User: How can a nanobody grip a site that mixes greasy side chains, charged groups and a strand's hydrogen-bonding backbone? The target is a RelE family toxin from a type II toxin-antitoxin system of Ferroplasma acidiphilum.

Target: MTFEIVLTNEAENFIKKCDKDIRNRILKSIRRLEDDPEIEKPLTSILTGLWSLRIVDYRAIYQIKNNKLTVVVIKIGHRKNVY

Starting nanobody: QVQLVESGGGLVQAGGSLRLSCAASGSTFNIEIMGWYRQAPGKERELVAAITSGGSTNYADSVKGRFTISRDNAKNTVYLQMNSLKPEDTAVYYCNFLKFNNGFGFRIMTEYWGKGTPVTVSS

In silico complex, binder last:
Amino acid sequence: MTFEIVLTNEAENFIKKCDKDIRNRILKSIRRLEDDPEIEKPLTSILTGLWSLRIVDYRAIYQIKNNKLTVVVIKIGHRKNVY
Amino acid sequence: QVQLVESGGGLVQAGGSLRLSCAASGSTFNIEIMGWYRQAPGKERELVAAITSGGSTNYADSVKGRFTISRDNAKNTVYLQMNSLKPEDTAVYYCNFLKFNNGFGFRIMTEYWGKGTPVTVSS
């Protein structure tokens, strides 16, 4: 089962500002969600309904829309301040 | 920059009708999905209706047959005709626009929300 990946404008802007090596690593990691959007564990508490993909020192916060076979990557940031 | 402005809310007696409208201020185009959400006090915001640029619609079960969503693509405006209103329809109604572009081999979604228009249905 293959999911379509959709990025928010905020997530795209973060990727645009990354240097080439970090950008490529982020893009490669995000592609993994197409085949396995539950590769990570879901977030809890006030962040219930969201997921966090680990990308070295970065995190991508995303939501899974199972009935639409879509993953929405909401924002990307450094692990210390993305939440 | 882009702001959504709702209008048409207010106080109405049960069984009555209201027509909400929402237009974008500022420059935007290629809005794929327009929709209406509502939030009653103490409840989570819920989808009421959505319409695609091609005219396909989706409604919450609680409003099917009573509410009709429509859009004017030239004006970037969405409408919600609300008939046979019930006290349970009392909420703040928000419009929502989704615009899509492409970047890095993915679709890029930009989401816009209005500030809301209150609707009160008295019994």

Model: It has to cover nonpolar surface while leaving polar groups with partners. All structures and binding changes here are a computational model's predictions, not measurements. Numbering is sequential along each chain, and every substitution is in the binder.

User: Are G103F, F106L and I108K, in the CDR3 loop, likely to hurt the interaction?

Model: Gly103 grazes target Glu12, Phe106 lies against target Ile5, Leu7, Leu27, Ile30 and Arg31, and Ile108 meets target Leu7, Asn9 and Glu12. Yes, predicted binding falls sharply, with no reliable pose. Disrupted nonpolar packing may be responsible, but no single substitution can be blamed.

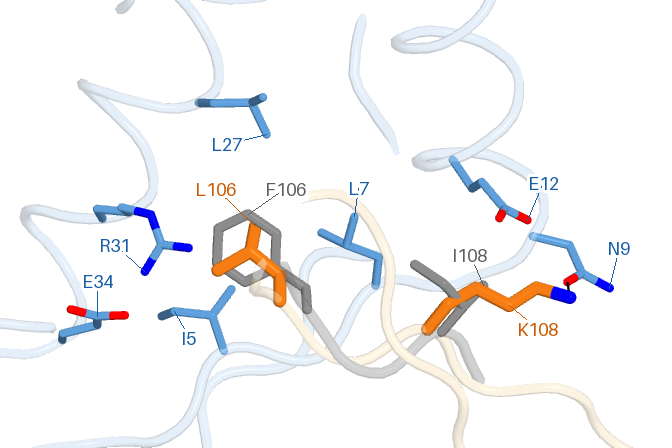
F106L and I108K near target Ile5, Leu7 and Glu12, with old side chains gray, new ones orange and target residues blue. Only one of the repeated predictions is pictured each time, with dashes for its possible hydrogen bonds; the text counts only contacts that most of the models share.

User: What happens to binding with F104P?

Model: Phe104 nestles among the target's helical residues Glu12, Ile15, Lys16, Arg23 and Leu27. Binding is predicted to decrease greatly, and no credible pose emerges. Proline probably cannot fill that space and may distort the loop.

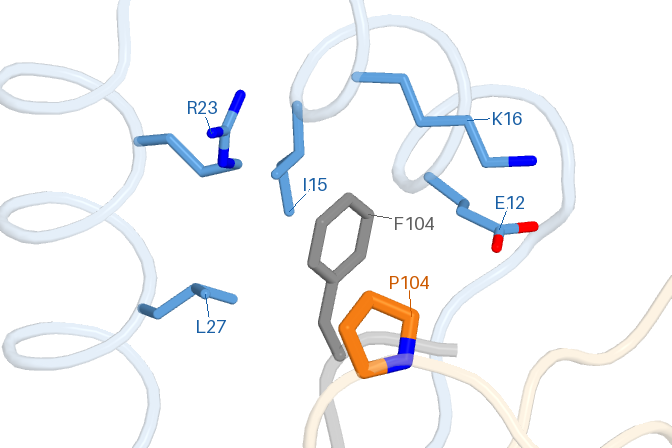
F104P beside target Ile15, Lys16, Arg23 and Leu27.

User: What's the verdict on R107K?

Model: Arg107 forms a salt bridge with target Glu4, touches Val6 and hydrogen-bonds to Leu7, backbone to backbone. The prediction is indifferent: no real change. Lysine keeps these contacts, so either positive side chain seems to serve. The starting design remains the current lead.

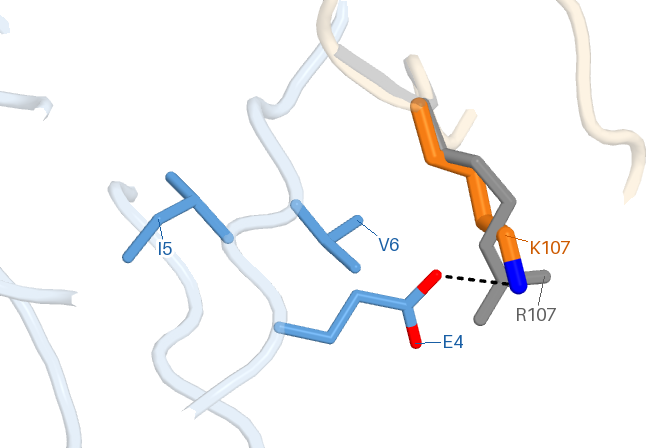
R107K beside target Glu4, Ile5 and Val6.

User: How do I108Y, T110V and E111V affect the favorability of binding?

Model: Ile108 touches target Leu7, Asn9 and Glu12, Thr110 brushes target Asn9, and Glu111 has no lasting contact. Predicted favorability goes up, making this the current lead.

The pose shifts. Tyr108 lies against target Ile5, Leu7 and Glu12 and hydrogen-bonds to that glutamate. Val110 covers target Asn9 and Glu12, while Val111 rests on target Val6 and Thr8 and pairs with the backbone of Leu7 and Asn9.

Elsewhere, binder Asn101 gains a hydrogen bond to target Glu12, Met109 a backbone bond to target Ile5, and Tyr112 contact with target Asn9. Binder Gly105 loses its bond to target Arg31, and Phe106 leaves target Leu7 and Ile30. Valines favor extended strands and may support the new pairing, though the credit belongs to the set.

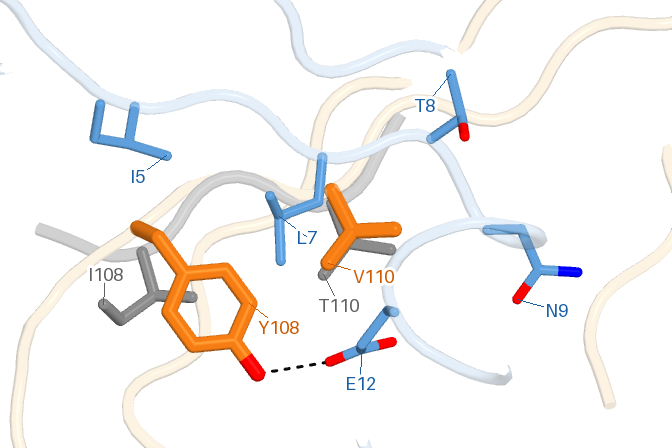
I108Y and T110V near target Ile5, Leu7, Asn9 and Glu12, with the old binder laid onto the new pose.

User: State how N101S, F106K and Y112S alter the interaction.

Model: Asn101 bonds to target Glu12, Phe106 touches target Ile5 and Arg31, and Tyr112 meets target Asn9. The modelled interaction is greatly diminished, leaving no dependable pose. One possible cause is lysine's charge landing between a nonpolar residue and an arginine.

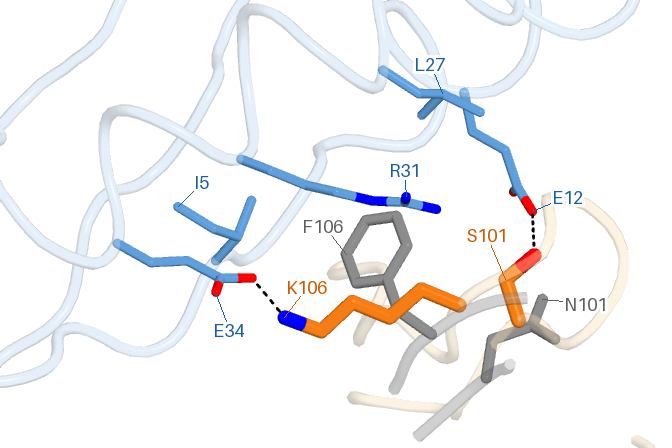
F106K and N101S near target Ile5, Glu12 and Arg31.

User: Is I33R likely to hurt?

Model: Ile33, in CDR1, has no regular target contact. No, the substitution is predicted to help, and this design becomes the current lead. Arg33 sits near target Lys68, a like charge, so the contacts do not explain the gain.

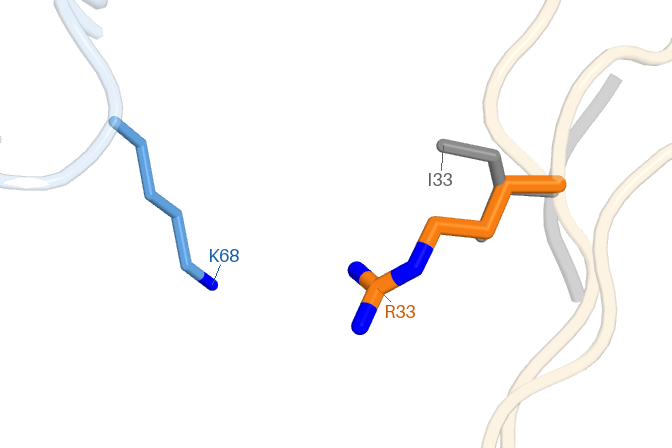
I33R beside target Lys68.

User: Suppose G105L, Y108L, V111G and Y112E go in. What happens?

Model: Gly105 has no stable contact, Tyr108 engages target Ile5, Leu7 and Glu12, Val111 lies along target Val6 to Thr8, and Tyr112 touches target Asn9. Computed binding drops steeply, without a convincing pose. Removing aromatic rings while loosening the paired strand with glycine may cost too much.

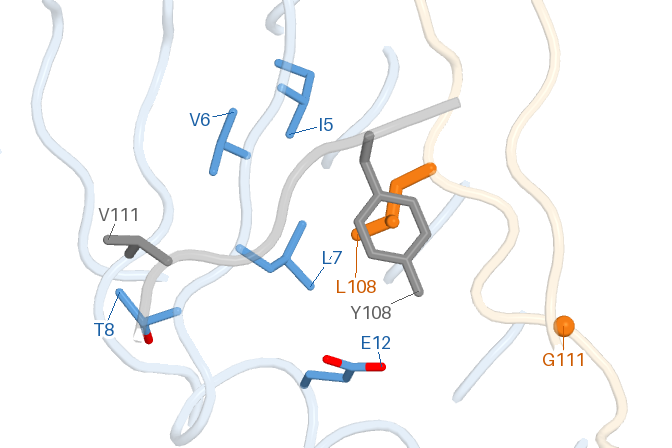
Y108L and V111G near target Ile5, Val6, Leu7, Thr8 and Glu12.

User: What's the verdict on G105I, F106V and V110T?

Model: Gly105 is unengaged, Phe106 rests on target Ile5, Leu27 and Arg31, and Val110 on target Asn9 and Glu12. Unfavorable: much weaker predicted binding. Ile105 reaches target Asn24 and Lys28, and Thr110 hydrogen-bonds to target Glu12. However, Val106 misses target Ile5, and binder Phe104 loses target Glu12 and Ile15. The added contacts apparently cannot replace the aromatic packing.

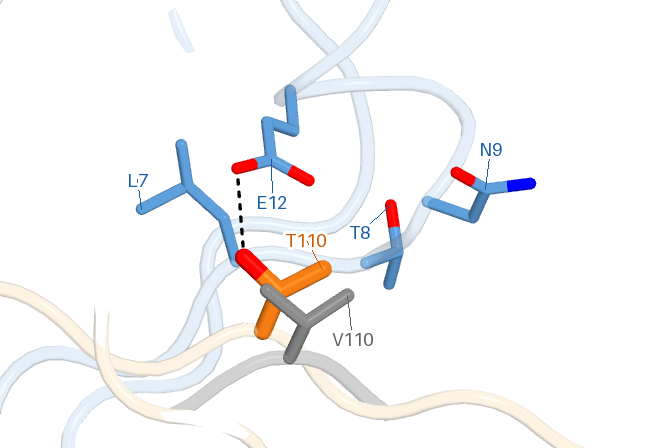
V110T beside target Asn9 and Glu12.

User: How does Y108E affect favorability?

Model: Tyr108 covers target Ile5 and Leu7 and bonds to Glu12. Predicted favorability goes far down, and no trustworthy pose remains. Glutamate probably sacrifices the ring's packing while repelling target Glu12.

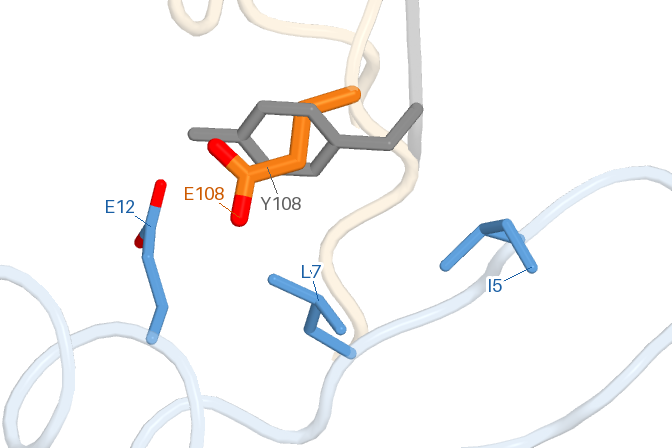
Y108E near target Ile5, Leu7 and Glu12, with the variant laid onto the earlier design's pose.

User: How do L98P, G105A, F106Y and Y108L alter the interaction?

Model: Leu98 and Gly105 lack steady contacts, while Phe106 and Tyr108 together cover target Ile5, Leu7, Glu12, Leu27 and Arg31. The computed interaction is severely diminished. Without a reliable pose, altered aromatic packing and backbone strain from proline are both only possibilities.

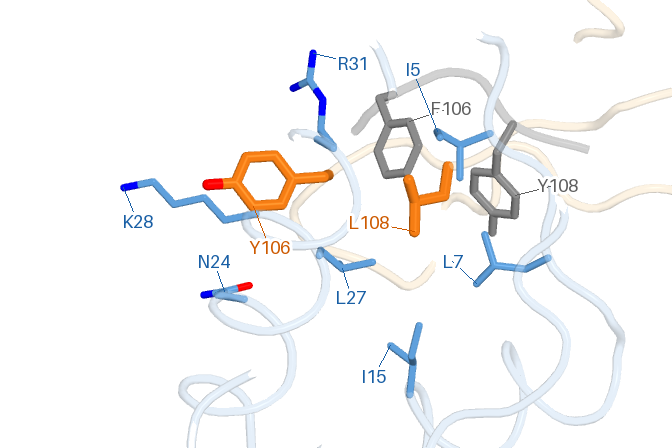
Y108L and F106Y near target Ile5, Leu7, Leu27 and Arg31.

User: Is L98P alone likely to hurt?

Model: Leu98 sits at the base of CDR3, without a regular target partner. Yes, it is predicted to hurt badly. Binder Arg107 gains a salt bridge to target Glu4, but Val110 loses target Asn9 and Val111 loses target Thr8. Proline itself makes no lasting contact, so it may act by bending the loop's support.

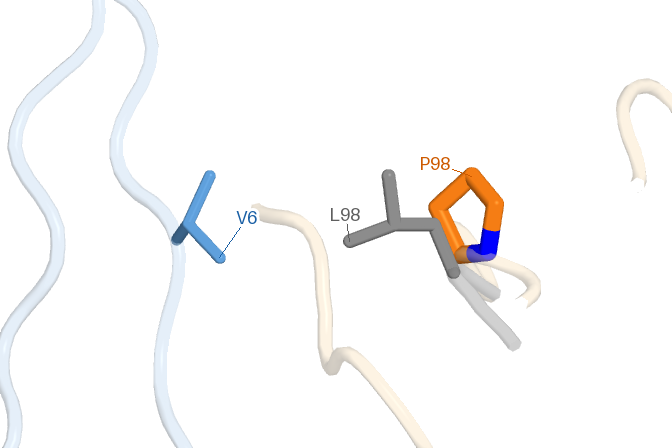
L98P with target Val6.

User: What happens with N30G?

Model: Asn30, in CDR1, has no persistent target contact. Predicted binding stays about level, and the current lead stands. Gly30 is equally unengaged, which may explain the tolerance, although binder Gln1 gains a bond to target Asn13 and some strand packing is lost.

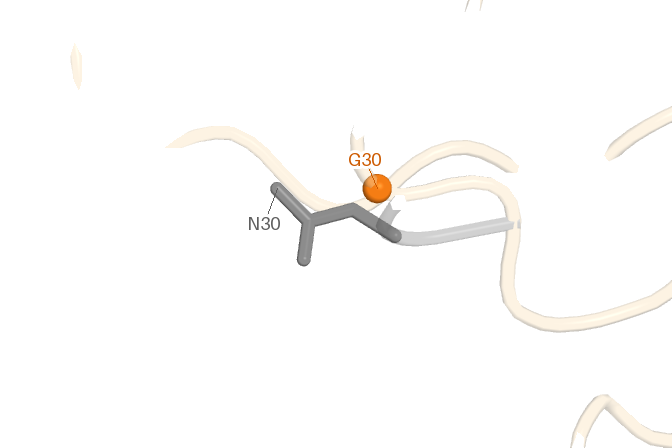
N30G, with no target residue close enough to draw.

User: What's the verdict on N101S, F104W, F106M and Y108R?

Model: Asn101 bonds to target Glu12, and the three rings span the target from Ile5 and Leu7 to its helices. Unfavorable: weaker binding is expected. Trp104 keeps its predecessor's contacts, and Met106 trades target Arg31 for Ile30. Arg108 forms a salt bridge with target Glu12 but loses Ile5, while Ser101 only skims that glutamate. New charge pairing seems insufficient to offset the losses.

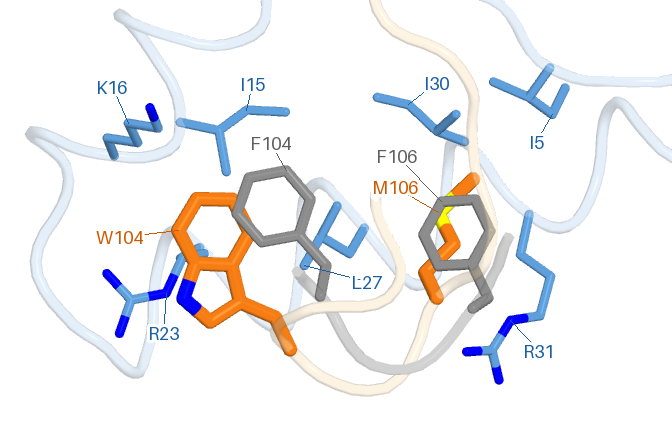
F104W and F106M near target Ile5, Ile15, Leu27 and Ile30.

User: How do G103D, M109R and V110T affect favorability?

Model: Gly103 has no stable contact, Met109 touches target Glu4 and Val6 and pairs with the backbone of Ile5 and Leu7, and Val110 meets target Asn9 and Glu12. Computed favorability goes down. Arg109 bridges to target Glu4 and Thr110 bonds to target Glu12, but Asp103 brings negative charge near the latter. Repulsion may explain why binder Asn101 and Phe104 both lose that glutamate.

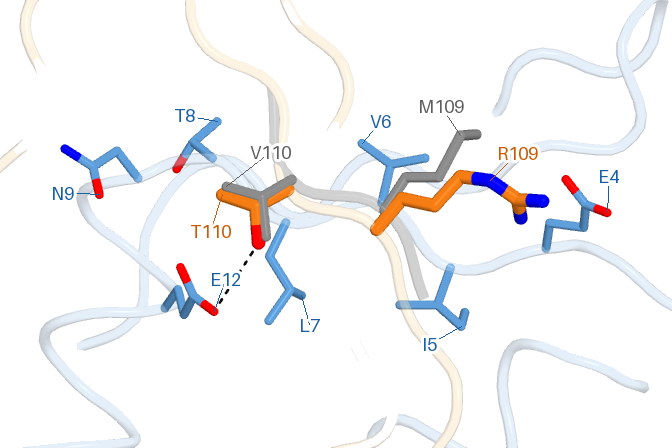
M109R and V110T near target Glu4, Val6, Asn9 and Glu12.

User: State how M109N alters the interaction.

Model: Met109's side chain lies over target Glu4 and Val6. The predicted interaction is diminished. Asn109 retains the backbone bonds without that packing, and binder Phe104 loses target Glu12. Asparagine, a poor strand former, may support this segment less well.

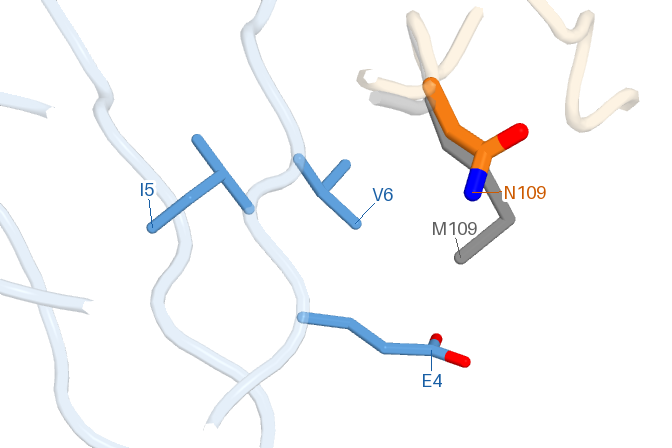
M109N beside target Glu4, Ile5 and Val6.

User: Is V111Y likely to hurt?

Model: Val111 rests on target Val6 and Thr8 and bonds to the Leu7 backbone. Yes, weaker binding is predicted. Tyr111 reaches target Val72 and adds a backbone bond to Asn9, but gives up Thr8. A compact, branched side chain probably fits better.

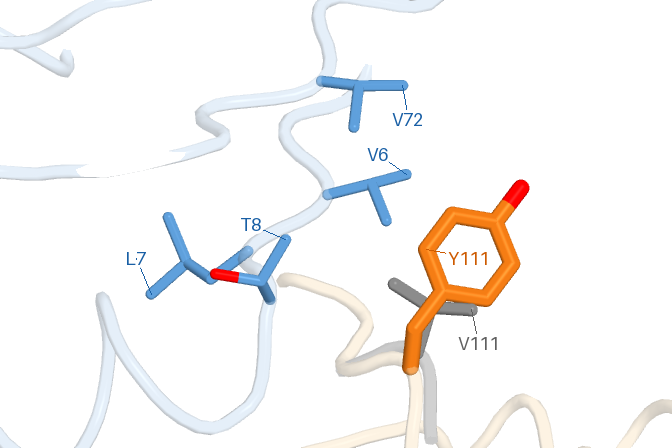
V111Y near target Val6, Thr8 and Val72.

User: What happens with F104L, M109R, V110T and V111A?

Model: Phe104 sits against the target's helices, while Met109, Val110 and Val111 follow the target from Glu4 to Glu12. Modelled binding decreases. Leu104 loses target Glu12 and Arg23, and Ala111 loses target Val6 and Thr8. The smaller side chains plausibly cost more than is recovered by Arg109's salt bridge to target Glu4 and Thr110's bond to target Glu12.

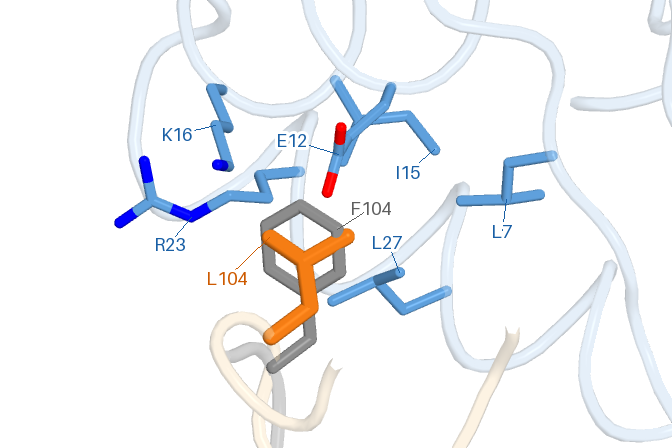
F104L near target Glu12, Ile15, Lys16, Arg23 and Leu27.

User: What's the verdict on N30G, N102E, R107K and M109Y?

Model: Of the original residues, only Met109 holds steady contacts, along target Glu4 to Leu7. Favorable: stronger predicted binding, so this becomes the current lead. Tyr109 keeps just the backbone bonds, Lys107 grazes target Glu34, and Gly30 and Glu102 remain unengaged. Binder Arg33 leaves target Lys68 and forms a salt bridge with Glu4. That better charge match may contribute, but no substitution can be singled out.

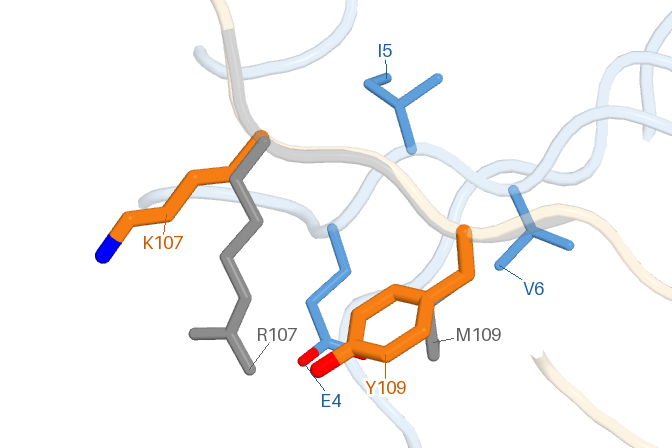
M109Y and R107K near target Glu4, Ile5 and Val6.

User: Which design is best overall, and what does this target want?

Model: That last design is best, with a confidently modelled interface and far better predicted binding than the start. It carries N30G, I33R, N102E, R107K, I108Y, M109Y, T110V and E111V.

Final sequence: QVQLVESGGGLVQAGGSLRLSCAASGSTFGIERMGWYRQAPGKERELVAAITSGGSTNYADSVKGRFTISRDNAKNTVYLQMNSLKPEDTAVYYCNFLKFNEGFGFKYYVVYWGKGTPVTVSS

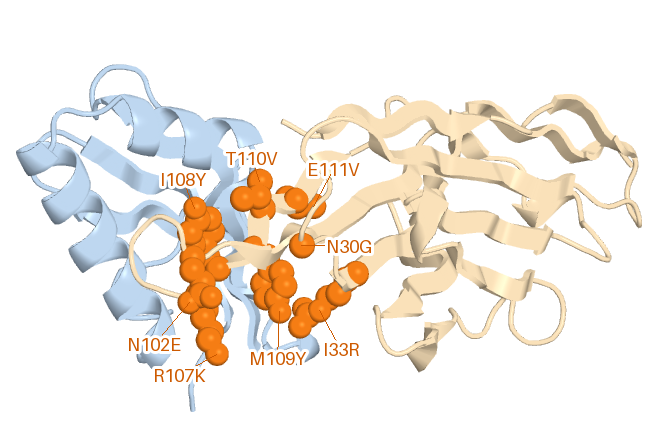
The final complex, with the target pale blue, the binder pale orange and side chains that differ from the start as orange spheres.

The predictions favor a CDR3 that combines aromatic packing with strand pairing. Binder Phe104 and Phe106 cover the patch around target Ile5, Ile15 and Leu27. Binder Tyr108 extends that cover and, like Asn101, hydrogen-bonds to target Glu12. Binder positions 109 to 111 suit strand-compatible residues: tyrosine or methionine, then two valines. At the edge, binder Arg33 can pair with target Glu4.

They disfavor proline at binder positions 98 and 104, glutamate at 108, asparagine at 109 and tyrosine at 111. Replacing Phe106 also looks risky, though that evidence comes only from combined substitutions. Extra polar contacts are not expected to make up for lost aromatic packing.